The target was a VOC domain-containing protein.

Target sequence: MKKVTGIGGVFFKCKDPKAMNEWYQKNLGIDAGQYGASFEWYEDAEGTKKGLTQWATFPDTSKYFDPSDKGFMINYRVENLEVLVGELKAGGVTILDAIETYDYGKFVHILDAEGNKIQLWEPID

Starting binder sequence: GRRRRRRPYSPNGPISLSQFFFGAQNVFDIDDPSEFRDFHSYVSKSLKERGISPGSKTIVSEKLLDELADEFLDIYDNR

In silico complex, binder last:
Amino acid sequence: MKKVTGIGGVFFKCKDPKAMNEWYQKNLGIDAGQYGASFEWYEDAEGTKKGLTQWATFPDTSKYFDPSDKGFMINYRVENLEVLVGELKAGGVTILDAIETYDYGKFVHILDAEGNKIQLWEPID
Amino acid sequence: GRRRRRRPYSPNGPISLSQFFFGAQNVFDIDDPSEFRDFHSYVSKSLKERGISPGSKTIVSEKLLDELADEFLDIYDNR
């Protein structure tokens, strides 16, 4: 079983998300609207299965990154979240919440060895 | 009660549901997991009623998603 299959998202704090989105659009061509930007890539060599990586800015006041004191959070795509969480628990990894299931995927948050918050995402569809 | 407003952006073309929901955390300042669960349930149910099967890659007009988010916030802020 693969654990991580790709990066599903890169999220970071800033003083003014709207102004920062405009900076990235002007200077690097990242077309970030109000719901961030989405980068498409192919999971397979044949180009038949697309993956998505989300890019989004958050205000400095966001609690989405708690309890990490870092200004960023990486989302990793996984194939089977329930199995992975069982293995992480057995290995003593800090798991911050219960697996939440939505129509677009299953999610859980963990801490790495230095307390960086990580979002694990099993996409649905 | 307190009302959270969507930022004033011009709608772009259709977006994926994953892009919408990841961005909605910021746009609507939803930091309570139960509130986000209710938000997702409202939007998902509304899409299903329109014959749209929600999934991470499902493409929906941003205008429709904005309208559904506004409807949820009106209901949530007035309960």
């Amino acid at each position: 079983m693969k654990k991580v299959t790709g990066i599903g998202g890169v999220f970071f704090k800033c003083k003014d998300p709207k102004a920062m989105n405009e900076w990235y659009q002007k200077n690097l061509g990242i077309d970030a609207g109000q719901y961030g930007a989405s980068f498409e890539w192919y999971e397979d060599a044949e180009g038949t299965k697309k993956g998505l990586t989300q890019w989004a800015t958050f205000p400095d006041t966001s609690k989405y990154f708690d309890p990490s004191d870092k200004g960023f959070m990486i989302n990793y795509r996984v194939e089977n979240l329930e199995v992975l969480v069982g293995e992480l628990k057995a290995g003593g990894v800090t798991i911050l919440d219960a697996i939440e299931t939505y129509d677009y995927g299953k999610f859980v948050h963990i801490l790495d060895a230095e307390g960086n918050k990580i979002q694990l995402w099993e996409p649905i569809d | 009660g307190r009302r959270r407003r969507r930022r004033p952006y011009s709608p772009n073309g259709p977006i994926s549901l994953s892009q919408f929901f990841f961005g909605a955390q910021n746009v609507f300042d939803i930091d309570d997991p139960s509130e986000f669960r209710d938000f997702h349930s409202y939007v998902s149910k509304s899409l299903k009623e329109r014959g749209i099967s929600p999934g991470s890659k499902t493409i929906v007009s941003e205008k429709l998603l904005d309208e559904l988010a506004d409807e949820f916030l009106d209901i949530y802020d007035n309960r």

All structures and binding outcomes below were computed, and none was measured in an assay.

Engineered into the starting design, F22Y/D66R was predicted to loosen binding. On the binder's first helix, Y22 gained a hydrogen bond to target N75 but lost packing against target Y104. On the third helix, R66 gave up the aspartate's hydrogen bonds to target Q34 and Y35. Either change could have been responsible, and neither was kept.

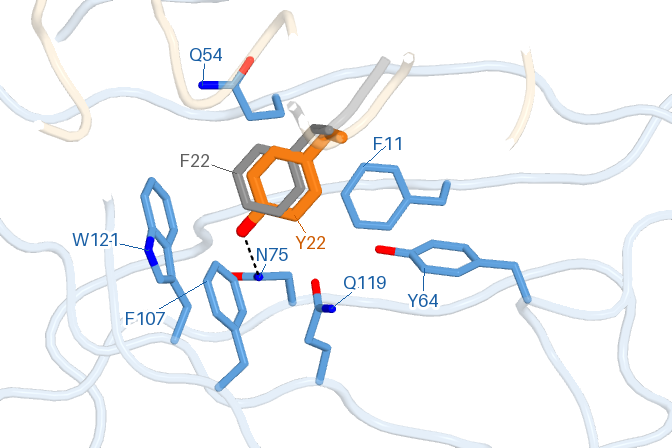
F22Y, with the old side chain gray, the new one orange and target residues blue, including F11, N75, F107 and W121. In every panel, a dashed line is a polar contact in that particular model; the text follows the consensus of the predictions, so the two can differ.

With V27A/H40F made, the binder was predicted to bind about equally well. A27 still touched target Y35 but no longer Q34. F40, on the second helix, packed against target Y102, D103 and Y104 without the histidine's hydrogen bond to the D103 backbone, suggesting that ring packing mattered more there. The pair was set aside.

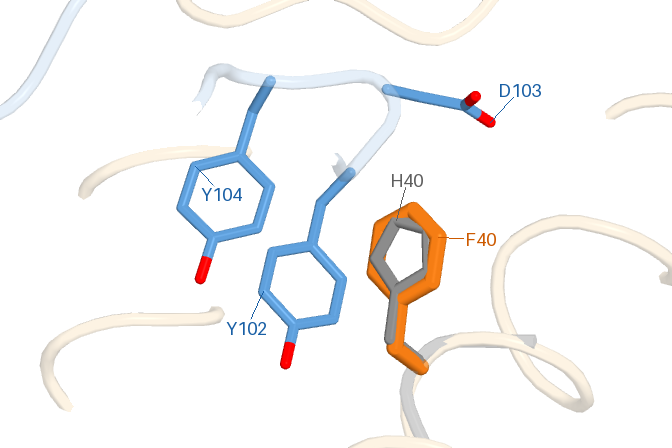
H40F beside target Y102, D103 and Y104.

When P54A was applied, predicted binding stayed roughly flat. Alanine in this loop touched target D103 as proline had, although binder K48 lost its salt bridge to that aspartate. The starting design remained the current lead.

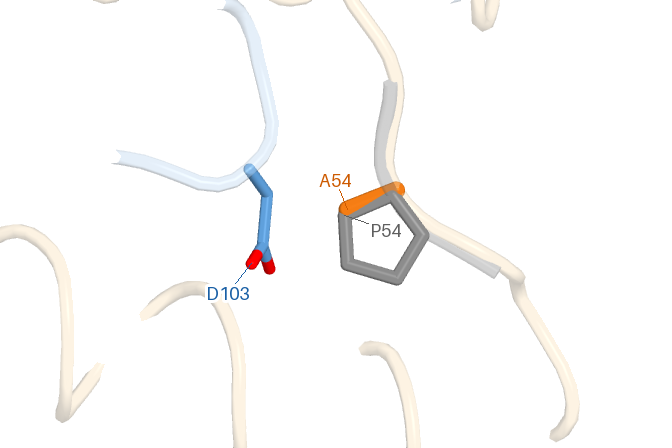
P54A beside target D103.

N26A was a predicted gain for binding. This first-helix position lost its hydrogen bond to the backbone of target T57 but still packed against target F58. The contacts did not explain the gain, though alanine favors helices and spares the cost of burying an amide. This mutant became the current lead.

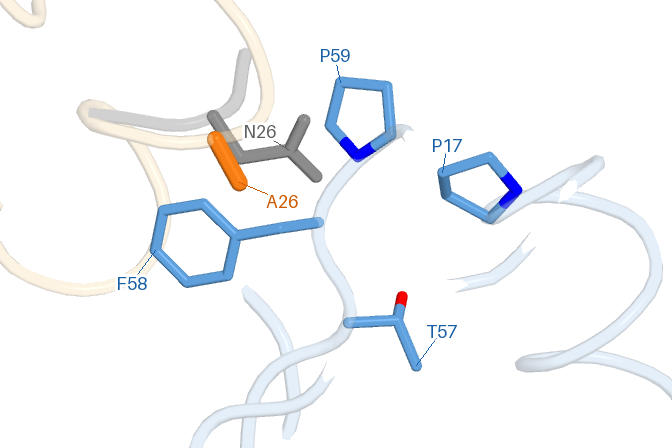
N26A near target T57, F58 and P59.

The D31Y mutant was expected to bind about as tightly as the current lead. Both loop residues packed against target K63 and Y64, but tyrosine dropped a hydrogen bond to the K63 backbone. That bond seemed dispensable, and D31 stayed.

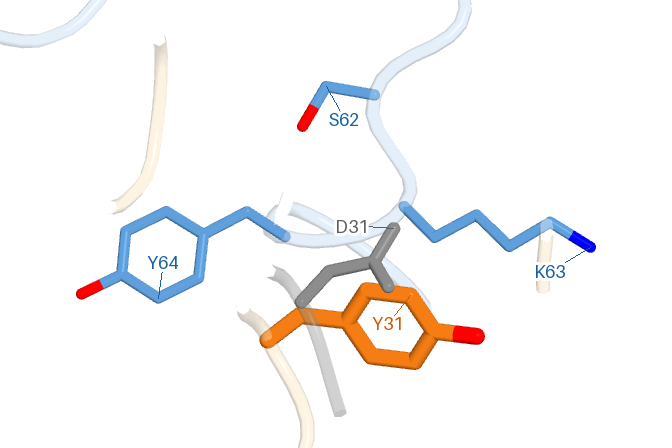
D31Y near target S62, K63 and Y64.

With I15Q/K48R, predicted affinity fell. Loop residue I15 had packed against target Y35, which the polar glutamine only grazed, while R48 preserved the salt bridge to target D103. Lost hydrophobic contact was the likelier cause, though untested alone. Both changes were dropped.

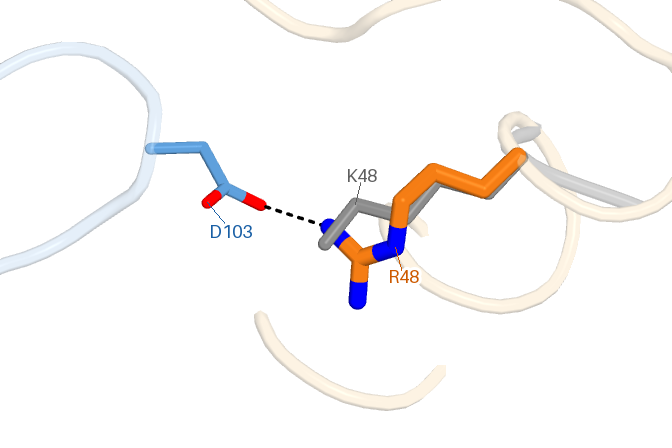
K48R beside target D103.

Introduced into the current lead, F22L loosened predicted binding. Leucine retained contact with target Q54, Y104, F107 and W121 but lost F11. The shorter, branched side chain probably filled this largely aromatic pocket less well, and F22 was retained.

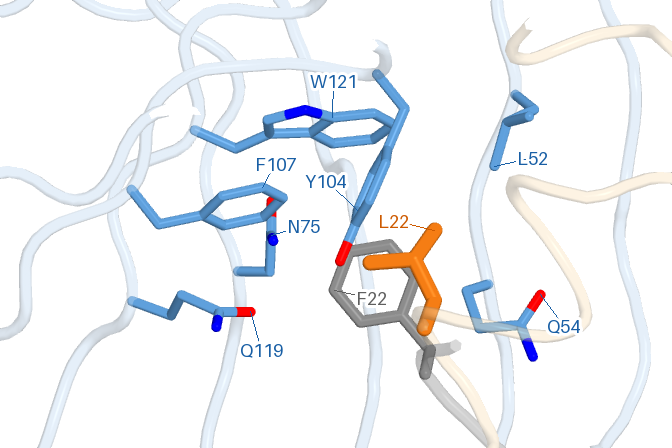
F22L among target Q54, Y104, F107 and W121.

Once R7K/F20W was made, the binder was predicted to bind worse. Near the N-terminus, K7 lost the arginine's marginal contact with target Q34. On the first helix, W20 kept packing against target Y35 and added a hydrogen bond to it. Binder S18, F36 and H40 each lost a contact, so the larger ring may have shifted the fit. Neither change was carried forward.

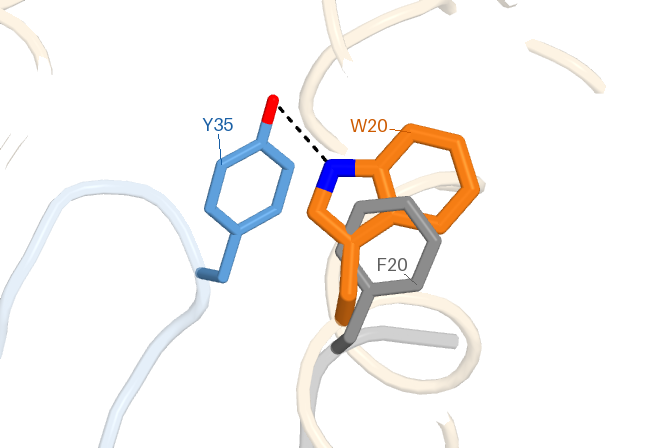
F20W beside target Y35.

Applying A26Q/E62M sent predicted binding down. Q26 still packed against target F58 and added a hydrogen bond to the target Q34 backbone. M62, on the third helix, kept contact with target Y35 but lost the glutamate's hydrogen bond to Q34. Restoring an amide at 26 or removing the carboxylate at 62 could each have hurt, and the current lead stood.

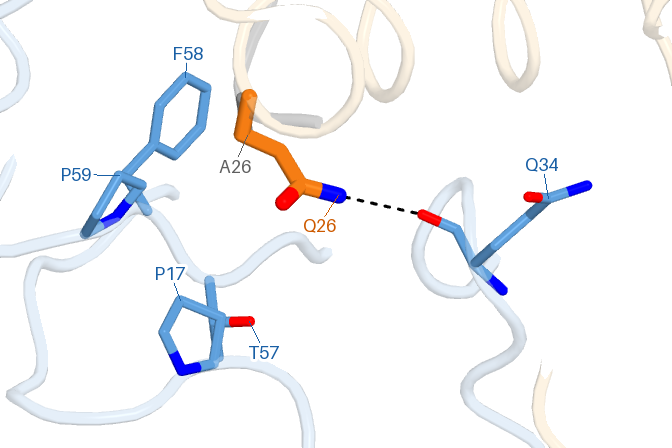
A26Q near target Q34, T57 and F58.

F36Y/D66F was a loss for predicted binding. On the second helix, Y36 traded packing against target Y104 for a hydrogen bond to it. F66 lost the hydrogen bonds to target Q34 and Y35 and hardly reached Y35. Both mutants lacking D66 had fared worse, suggesting its carboxylate mattered, although each carried another change. This pair was discarded.

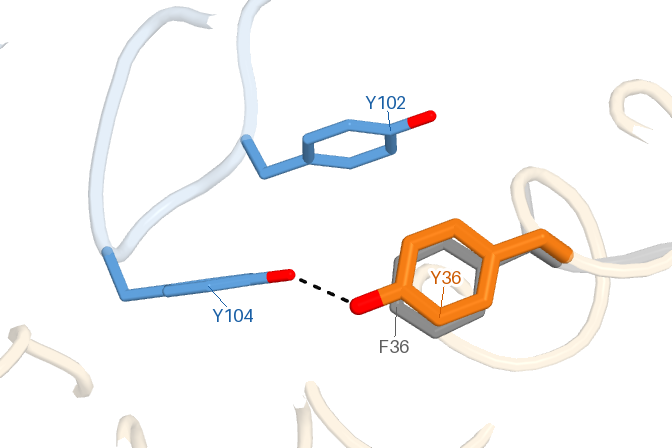
F36Y beside target Y102 and Y104.

One would have expected H40R to bind more weakly than the current lead. Arginine hydrogen-bonded to target Y102 but lost contact with D103, and binder F22 and F36 lost packing against one or both of target Y102 and Y104. Since phenylalanine had been tolerated in a pair, a compact ring seemed to suit this spot better than a long, charged chain. H40 stayed.

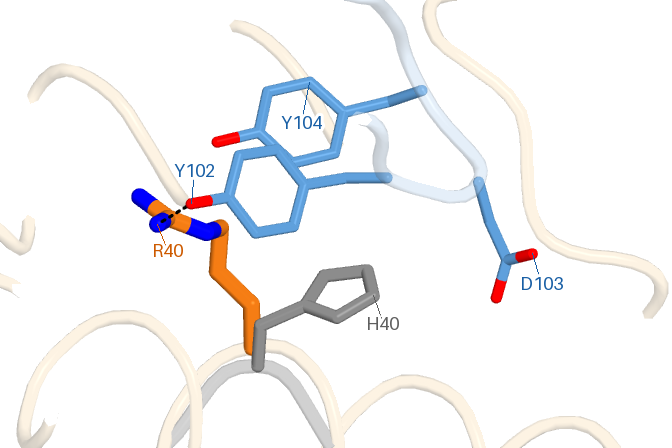
H40R beside target Y102, D103 and Y104.

With K57H, predicted affinity stayed about where it was. This loop position kept its hydrogen bond to the target K50 backbone, lost a salt bridge to target D125, and gained packing against target K50 and L52. Packing apparently offset the lost charge pair, but the change was not adopted.

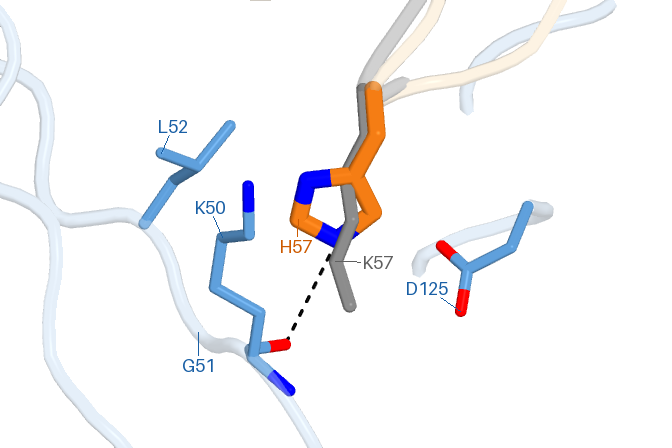
K57H among target K50, L52 and D125.

Built into the current lead, S56R was predicted to weaken binding. Serine in this loop had hydrogen-bonded to target I124 and D125. Arginine formed a salt bridge with D125 but lost the I124 bonds, including one between backbones, and approached target R77. Charge repulsion and poorer backbone pairing plausibly outweighed the new bridge, and S56 was kept.

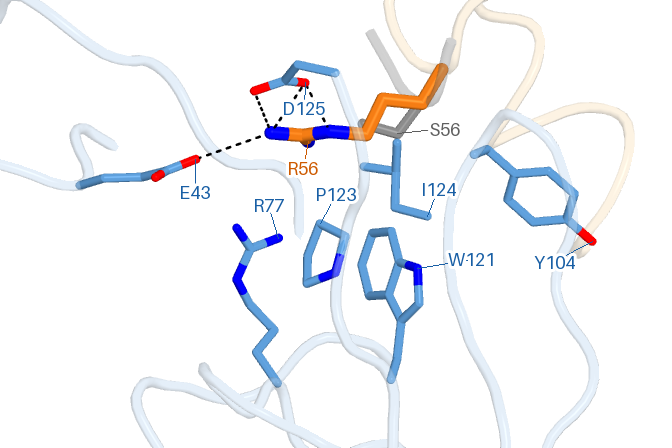
S56R near target R77, I124 and D125.

With F22M/K57L in place, the binder was predicted to bind better. M22 lost target Y104 but packed against Q54, F107, W121 and F11, the last of which leucine had missed. L57 exchanged the lysine's polar bonds for packing against target K50 and L52, while still touching D125. Flexible methionine and hydrophobic leucine may each have fitted well, but neither was tested alone. This mutant became the current lead.

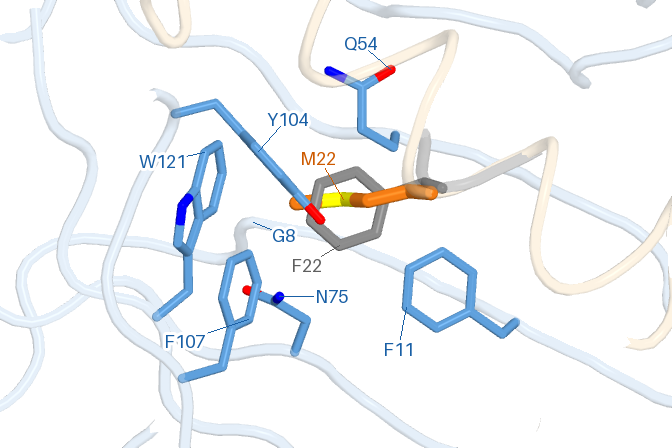
F22M among target F11, Q54, F107 and W121.

When L17I/Q25P was applied, predicted binding went up. Both changes lay in the first helix. I17 packed against target Y104, where leucine had made no lasting contact, and P25 touched target F58 and Y64 as glutamine had. The added packing, or a nonpolar ring against those aromatics, may have helped. Both changes entered the current lead.

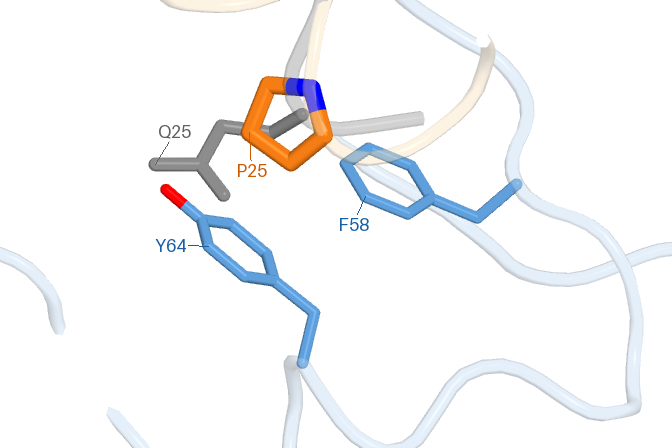
Q25P beside target F58 and Y64.

I17W/I30A was a large predicted loss for binding. W17 still packed against target Y104, while A30, in a loop, lost a faint contact with target Y64. Binder F28 lost target Y35, and binder F36 and R37 lost target Y102. Tryptophan's bulk or the removal of supporting isoleucine may have disturbed the wider interface, and the pair was discarded.

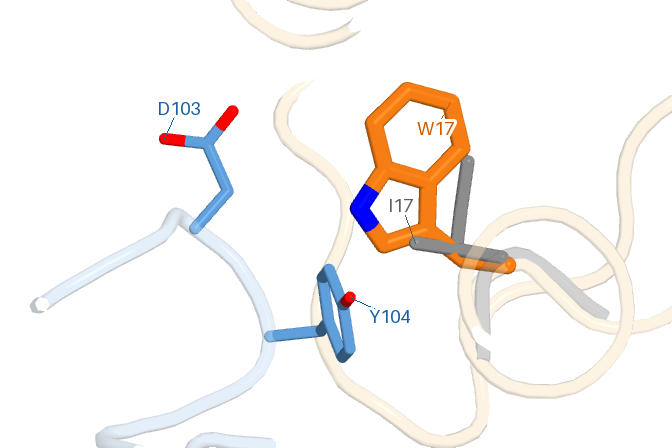
I17W beside target D103 and Y104.

The best design carried L17I/F22M/Q25P/N26A/K57L and was predicted to bind far better than the starting design, with a confidently modelled interface.

Final binder sequence: GRRRRRRPYSPNGPISISQFFMGAPAVFDIDDPSEFRDFHSYVSKSLKERGISPGSLTIVSEKLLDELADEFLDIYDNR

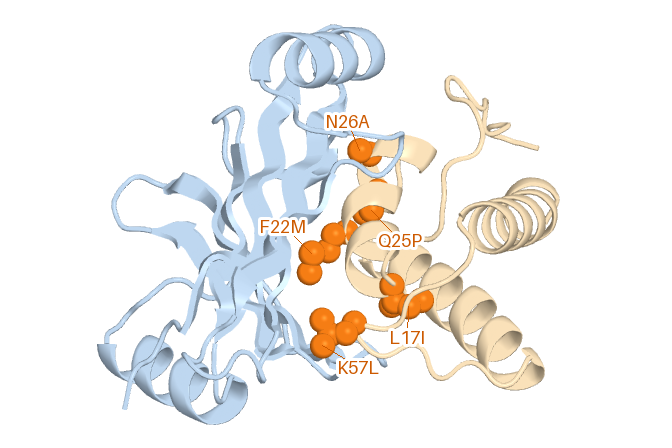
The final complex, with the target pale blue, the binder pale orange and side chains differing from the start as orange spheres.

Overall, the predictions favored nonpolar side chains fitted to the target's aromatics. Binder position 22 appeared to need one that reached target F11 as well as F107 and W121. The best design set I15, F20 and F28 against target Y35, I17 against Y104, P25 and a small A26 against F58, and L57 against K50 and L52. A ring at binder position 40 suited target Y102 to Y104. The polar residues that seemed worth keeping were binder S56, paired with the target I124 backbone, and binder E62 and D66, hydrogen-bonded around target Q34 and Y35. The predictions argued against leucine at 22 and arginine at 40 or 56 and, less certainly because the changes came in pairs, against tryptophan at 17 or 20 and glutamine at 15. Extra hydrogen bonds did not by themselves improve predicted binding.